The target was a dUTPase-like domain-containing protein from Hirundo rustica rustica.

Target sequence: MEIYGDLLSRLAASTLGSAGVDVCTAESVVIDSDKIHKVPLDAFGPLGDGMSAFLMGRSSATIQGIMVHLGLIDADFSGQIHAMVSTPTPPLTIPKGTQIAQLVPFKSSVSRTEDRS

Starting minibinder sequence: QNYNTEFDLENEEHLELFISGLVQFIRAGFFDVVRSLLEWARIYLKRKGDEEFARYVYRRIRERLRRNGISEVDIEWTFSILERN

Predicted structure:
């Protein structure tokens, strides 16, 4: 399958099959229980151009026991993006700079021109 | 805050955004992304164990794909993943 999209490719799609932007942990974190932990990433909203994103885990992180729960980054979100992370084998240390997820952008907003005079 | 949150299909706003994203990625041909989203949804619905809710979600997805002109072949593929046991 070849994946082409002008906007998506400009947002960081690499060669074939990539629709997302890789994101890394912004600091070292320890997942010390079976609860979901918020893990800060090295990416900030807004993504631009009215784009929302899925925050999706990577198989390479999943194999290490880093379970990234599917997230929504709204188009108007402003601030540091966090992953919701759990592990089946606590405790687990995730070093700063670990590539644990990807942002997969899509258009979510509908333009409204329903002004009344 | 609800703008950097875990997806919850029982939240109608989240469901609408999820479905909107599915349509966009199917149209763009990003089927690896679509597969990942559908696998997530399958597991989510299986964990819920609410057959009525699952049928509601399936109906919302099928209707949206048809309204957006997605081929019956691609719709069939979508549900082969979403309803996989």
């Amino acid at each position: 399958m070849e994946i082409y999209g002008d906007l998506l490719s400009r947002l960081a799609a690499s060669t074939l099959g990539s629709a997302g932007v890789d994101v890394c942990t912004a600091e070292s974190v320890v997942i010390d229980s079976d609860k979901i932990h918020k893990v800060p990433l090295d990416a900030f909203g807004p993504l631009g151009d009215g784009m929302s994103a899925f925050l999706m885990g990577r198989s390479s992180a999943t194999i290490q026991g880093i379970m990234v729960h599917l997230g929504l980054i709204d188009a108007d979100f402003s601030g540091q993006i966090h992953a919701m992370v759990s592990t089946p084998t606590p405790p687990l240390t995730i070093p700063k700079g670990t590539q644990i997820a990807q942002l997969v952008p899509f258009k979510s907003s509908v333009s409204r021109t329903e002004d009344r005079s | 805050q609800n703008y950097n949150t875990e997806f919850d299909l029982e939240n109608e706003e989240h469901l609408e955004l999820f479905i909107s994203g599915l349509v966009q990625f199917i149209r763009a041909g990003f089927f690896d992304v679509v597969r990942s989203l559908l696998e997530w949804a399958r597991i989510y619905l299986k964990r819920k164990g609410d057959e009525e809710f699952a049928r509601y979600v399936y109906r919302r997805i099928r209707e949206r794909l048809r309204r957006n002109g997605i081929s019956e072949v691609d719709i069939e593929w979508t549900f082969s993943i979403l309803e996989r046991n």

All structures and binding outcomes described here were computed rather than measured.

The first variant changed binder Phe7 to Leu and Ser20 to Ala, after which predicted binding was much stronger. Leu7, in a loop, lay against target Phe54, Leu70 and Leu72 as the phenylalanine had, and kept the backbone hydrogen bond to Leu70. Position 20, in the binder's first helix, exchanged a faint contact with target Lys107 for one with Phe106. The smaller leucine may have fitted the hydrophobic patch more easily, although neither substitution was tested alone. Both were carried forward.

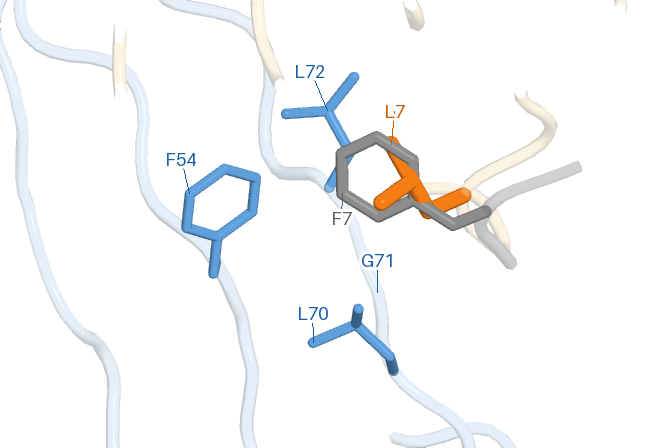
Binder Phe7 to Leu beside target Phe54, Leu70 and Leu72, with the old side chain in gray, the new one in orange and target residues in blue. The close-ups each come from a single predicted structure, whose polar contacts are dashed; only those that persist from model to model count as bonds in the text.

The Leu17 to Ala variant was predicted to bind better still and was kept. From the first helix, the leucine had reached target Leu72, Phe106 and Ser108. Alanine retained the hydrophobic partners and gave up the serine, while binder Phe18 eased away from target Phe54. A methyl group was apparently enough here, perhaps because it let the helix settle with less crowding.

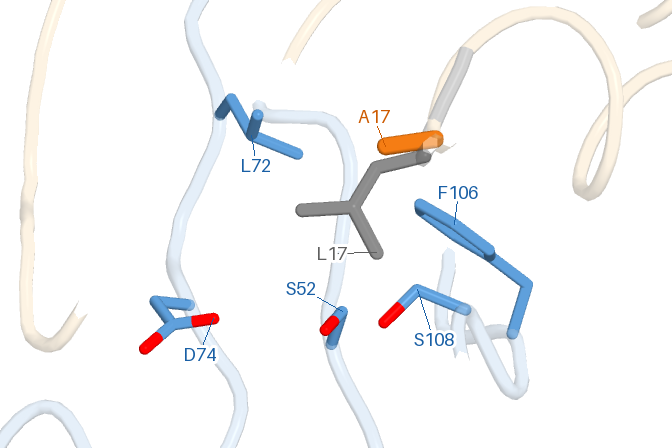
Binder Leu17 to Ala, with target Leu72, Phe106 and Ser108.

Once Gln24 to Glu was introduced, the modelled interaction weakened sharply, and the substitution was discarded. Both side chains, projecting from the first helix, hydrogen-bonded to the backbone of target Lys107, but the glutamate leaned on Phe106 where the glutamine had leaned on Lys107. The new negative charge may have been costly in this setting; the small shift in contacts did not itself explain the loss.

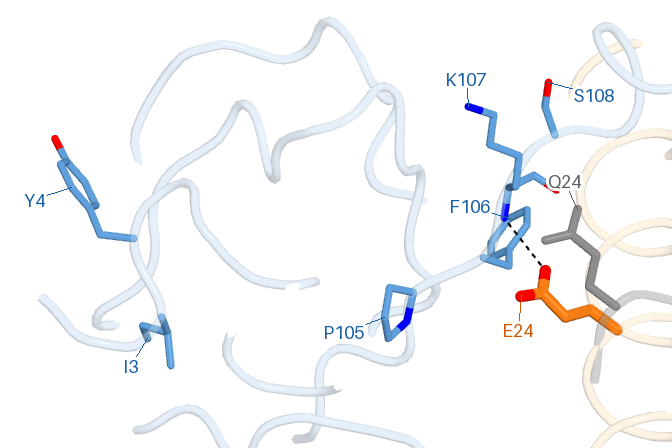
Binder Gln24 to Glu, near target Phe106, Lys107 and Ser108.

With Phe25 to Arg and Leu37 to Lys in place, predicted engagement of the target was far poorer than for the best design so far. Binder Phe25 had covered target Phe54, Val104 and Phe106, and Leu37, in the second helix, had met target Phe54, Met56 and Leu70. The variant could not be placed reliably on the target, so its contacts were unknown. Charged groups probably suited this nonpolar surface badly, and neither substitution was kept.

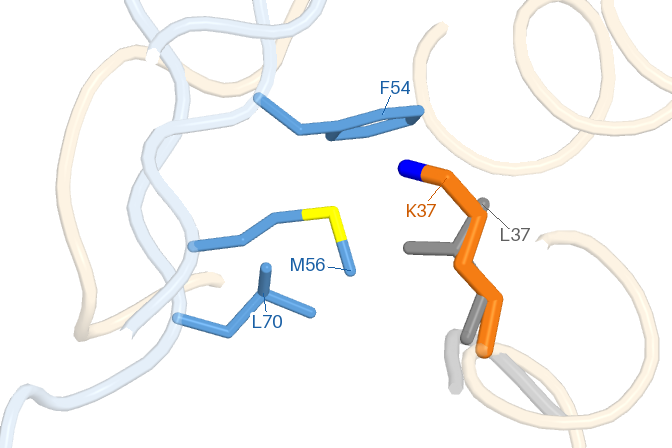
Binder Leu37 to Lys, with the variant laid onto the earlier design's pose beside target Phe54, Met56 and Leu70.

After Tyr3 to Gly and Glu6 to Ile, computed binding was stronger. Gly3 lost the tyrosine's packing against target Leu72 and Asp74 but preserved the backbone hydrogen bond to Asp74. In the binder's short strand, Glu6 had touched target His69, whereas Ile6 also reached Met84. Isoleucine favors strands and offers a nonpolar partner to methionine, so it may have helped, though its effect could not be separated from the glycine's. Both joined the best design so far.

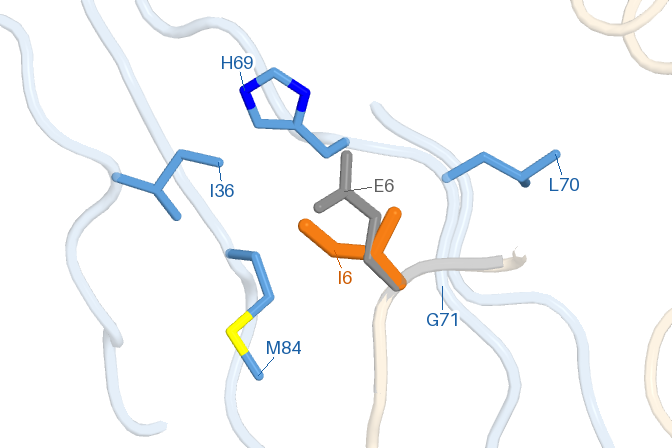
Binder Glu6 to Ile, with target Ile36, His69 and Met84.

The variant combining Ile6 to Leu with Phe18 to His was predicted to bind far worse and was dropped. Leu6 still met target His69 and Met84, and His18 only grazed target Phe54, as the phenylalanine had. The binder's amino terminus, however, rearranged. Gly3 lost its hydrogen bond to target Asp74, Asn4 left target Phe77 and Ile81 and bonded to the Leu72 backbone, and Asn2 settled against target Lys38 and His82. This shift may have caused the loss, but could not be assigned to either substitution.

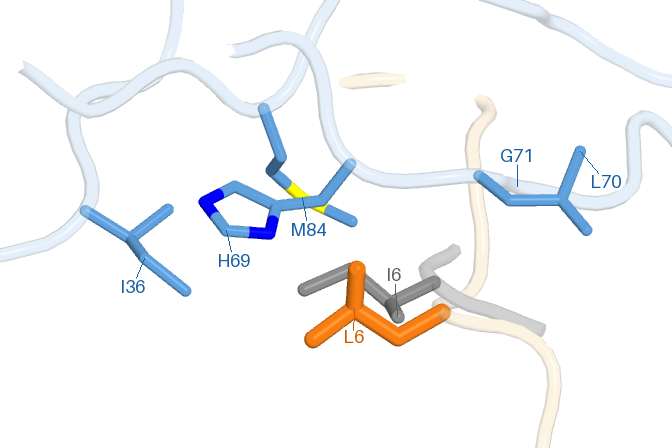
Binder Ile6 to Leu, beside target His69 and Met84.

When Val33 to Ala was introduced, the predicted interaction persisted essentially unaltered. The valine, in the second helix, had rested on target Val104, while alanine merely brushed target Ala19 and Met56. That packing therefore seemed to contribute little, but with nothing gained, valine stayed.

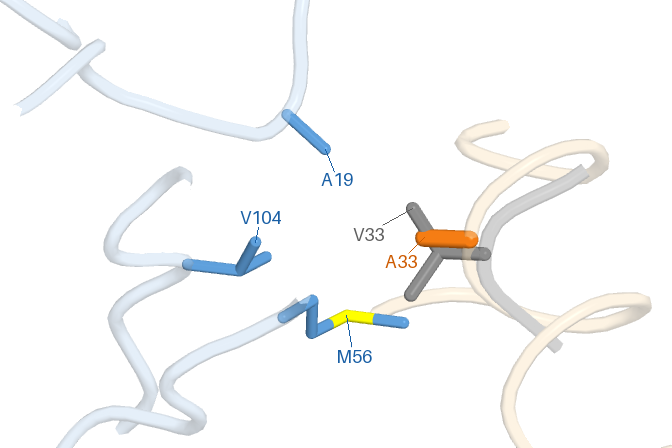
Binder Val33 to Ala, among target Ala19, Met56 and Val104.

With Leu37 to Arg in place, the target was engaged far worse in the model than by the best design so far. Arginine still lay across target Phe54, Met56 and Leu70, but binder Leu7 lost its packing with target Phe54, as did Val33 with target Val104. A long, charged side chain in this hydrophobic patch probably carried a desolvation cost and disturbed its neighbors, consistent with the earlier variant containing Lys37. Leucine was retained.

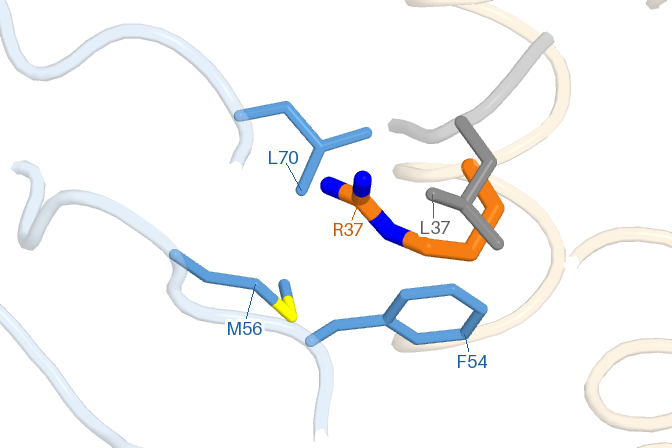
Binder Leu37 to Arg, with target Phe54, Met56 and Leu70.

Binding after Gln24 to Glu together with Phe30 to Lys was predicted to be about the same, and the pair was not adopted. Glu24 again touched target Phe106 and bonded to the Lys107 backbone. In the loop after the binder's first helix, Lys30 kept the phenylalanine's contact with target Ala19 but not with Ser18. Since Glu24 alone had been very damaging, the lysine appeared to compensate, possibly by restoring the net charge, although no new contact accounted for this.

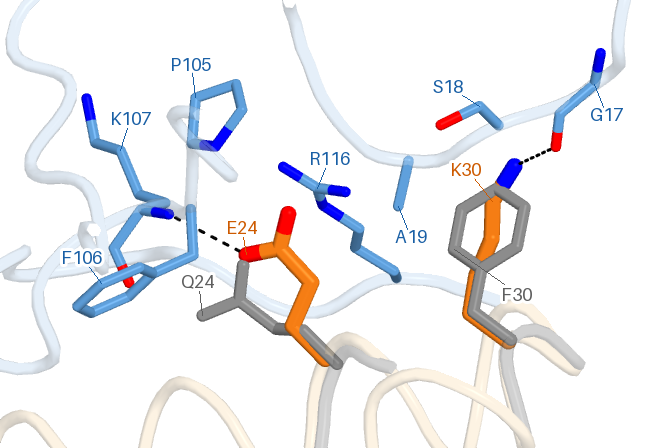
Binder Gln24 to Glu and Phe30 to Lys, with target Ser18, Ala19, Phe106 and Lys107.

The Leu7 to Tyr variant had much weaker predicted binding and was rejected. Tyrosine preserved the contacts with target Phe54, Leu70 and Leu72, including the backbone hydrogen bond, and added Gly71. Elsewhere, binder Phe18, Phe31 and Val73 gained contacts with target Phe54, Leu11 and Tyr4, respectively. More contact thus did not mean a better design. As the first variant had hinted, an aromatic ring may have been too bulky here, and the hydroxyl may have added a burial cost.

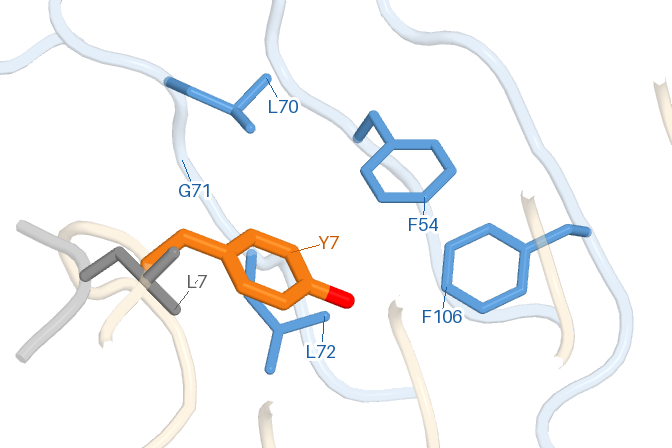
Binder Leu7 to Tyr, beside target Phe54, Leu70, Gly71 and Leu72.

Once Glu16 to Asp was made, the computed interaction remained much as before. The glutamate, in the first helix, had only skimmed target Ser108, and the shorter aspartate made no lasting contact. Little was apparently at stake in this peripheral, charge-preserving exchange, and Glu16 stayed.

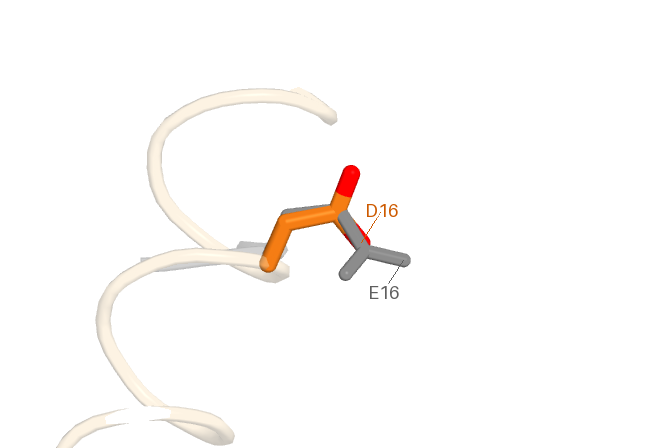
Binder Glu16 to Asp, with no target residue close enough to be drawn.

With Asn4 to Asp and Glu16 to Arg in place, modelled engagement fell far below that of the best design so far. Asn4, in the binder's strand, had nestled against target Ile73, Phe77 and Ile81 and hydrogen-bonded to the His82 backbone. Asp4 instead formed a salt bridge with target Lys38 and touched His82 and Met84, while binder Gly3 lost its bond to target Asp74. Arg16 found no stable partner. The displaced strand contacts seemed the likelier cause, although the charge reversal at position 16 could not be excluded. Neither substitution was kept.

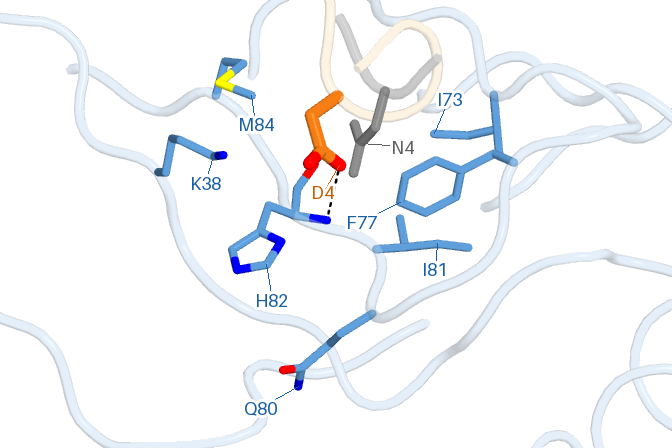
Binder Asn4 to Asp, with target Lys38, Ile73, Phe77, Ile81 and His82.

After Gly3 to Asp and Phe30 to Ala, binding was predicted to be weaker, and both were set aside. Asp3 lacked the backbone hydrogen bond to target Asp74 and made only glancing contact with Lys38 and Phe77, perhaps because the aspartates repelled each other. Ala30 scarcely reached target Ala19, where the phenylalanine had covered both Ser18 and Ala19. Either loss could have contributed.

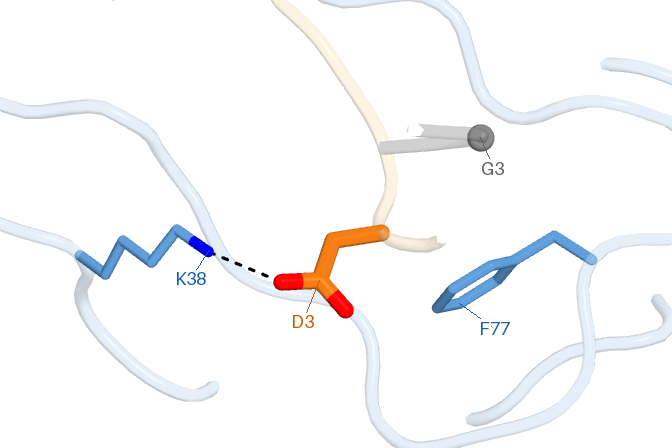
Binder Gly3 to Asp, with the old binder laid onto the new pose near target Lys38 and Phe77.

The Phe18 to Tyr variant brought no clear gain or loss in predicted binding. Either ring, in the first helix, sat just at the edge of target Phe54, so the added hydroxyl presumably had room without finding a useful partner. Phenylalanine was retained.

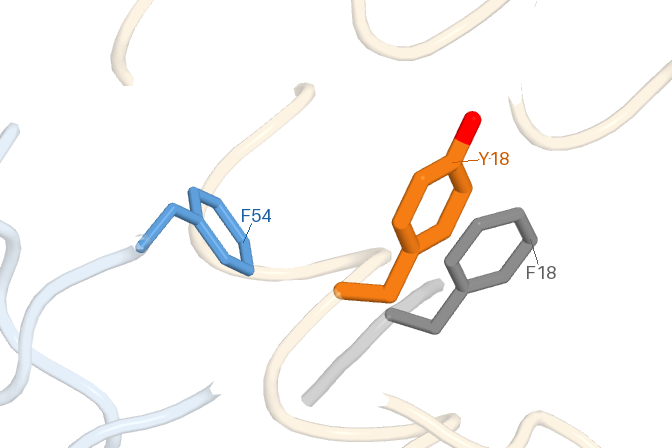
Binder Phe18 to Tyr, next to target Phe54.

Once Gly21 to Val was introduced, the modelled interaction weakened greatly. Glycine had made only slight contact with target Phe54 and Phe106. Valine pressed on both, and binder Phe18 also came against Phe54, but binder Ala17, Gln24 and Phe25 lost their packing with target Leu72, Lys107 and Phe54, respectively. The branched side chain probably acted as a wedge beneath the first helix, and glycine was kept.

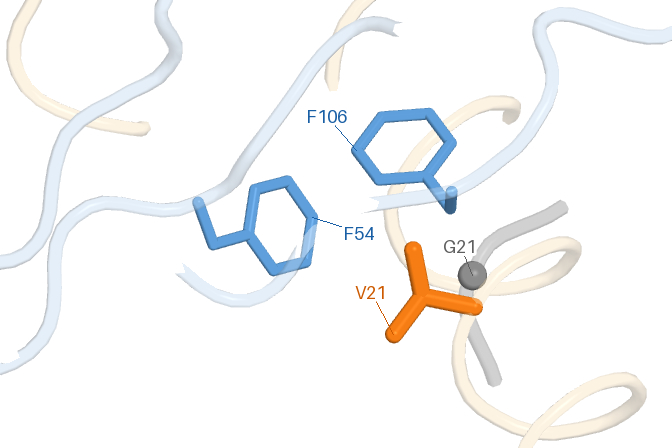
Binder Gly21 to Val, facing target Phe54 and Phe106.

With Asn4 to Leu in place, the target was predicted to be engaged less well than by the best design so far, so asparagine remained. Leucine touched target His82 without bonding to its backbone and no longer met Ile73, Phe77 or Ile81. Binder Gly3 again lost its bond to target Asp74. Together with the Asp4 variant, this suggested that the neutral amide, a hydrogen-bond donor, held this end of the strand in position.

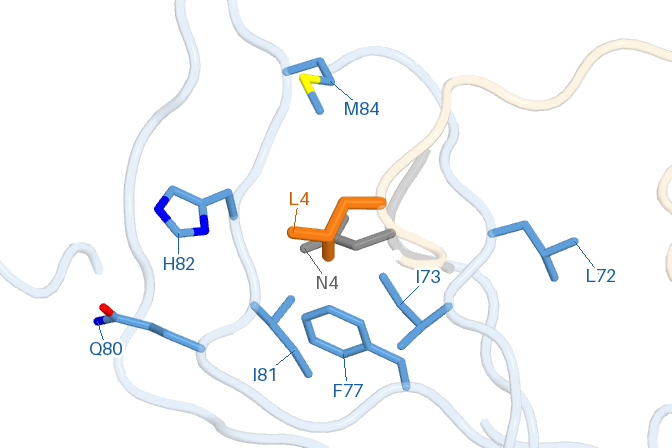
Binder Asn4 to Leu, with target Ile73, Phe77, Ile81 and His82.

The best design overall was the fifth variant, which carried Tyr3 to Gly, Glu6 to Ile, Phe7 to Leu, Leu17 to Ala and Ser20 to Ala. Its interface was modelled with confidence, and it was predicted to bind far better than the starting design.

Final sequence: QNGNTILDLENEEHLEAFIAGLVQFIRAGFFDVVRSLLEWARIYLKRKGDEEFARYVYRRIRERLRRNGISEVDIEWTFSILERN

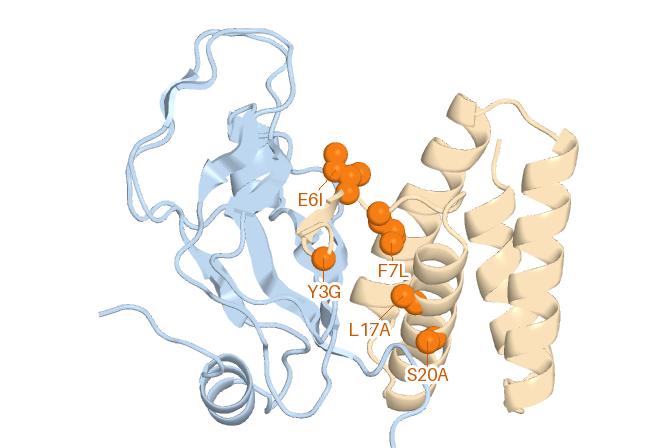
The whole final complex, with the target in pale blue, the binder in pale orange and the side chains that differ from the start as orange spheres.

Against this target, the predictions favored a binder that combined backbone pairing with a close hydrophobic fit. Binder Gly3, Thr5 and Leu7 hydrogen-bonded to the backbone of target Asp74, Leu72 and Leu70, respectively. Along this segment, the preferred side chains were an amide at position 4, leucine rather than an aromatic ring at 7 and, on the evidence of paired substitutions only, isoleucine at 6. Nonpolar binder Phe25, Leu37 and Trp40 covered the patch formed by target Phe54, Met56, Leu70, Val104 and Phe106, although Trp40 was never varied. Where the first helix approached the target, small residues were favored, namely alanine at 17, glycine at 21 and possibly alanine at 20, with Gln24 bonding to the backbone of target Lys107. Binder positions 16, 18 and 33 tolerated conservative changes. The predictions argued against charge on the hydrophobic patch, bulk at 21, an uncompensated acid at 24, and substitutions that pulled the binder's amino terminus out of its hydrogen bonds, even when new contacts formed in return.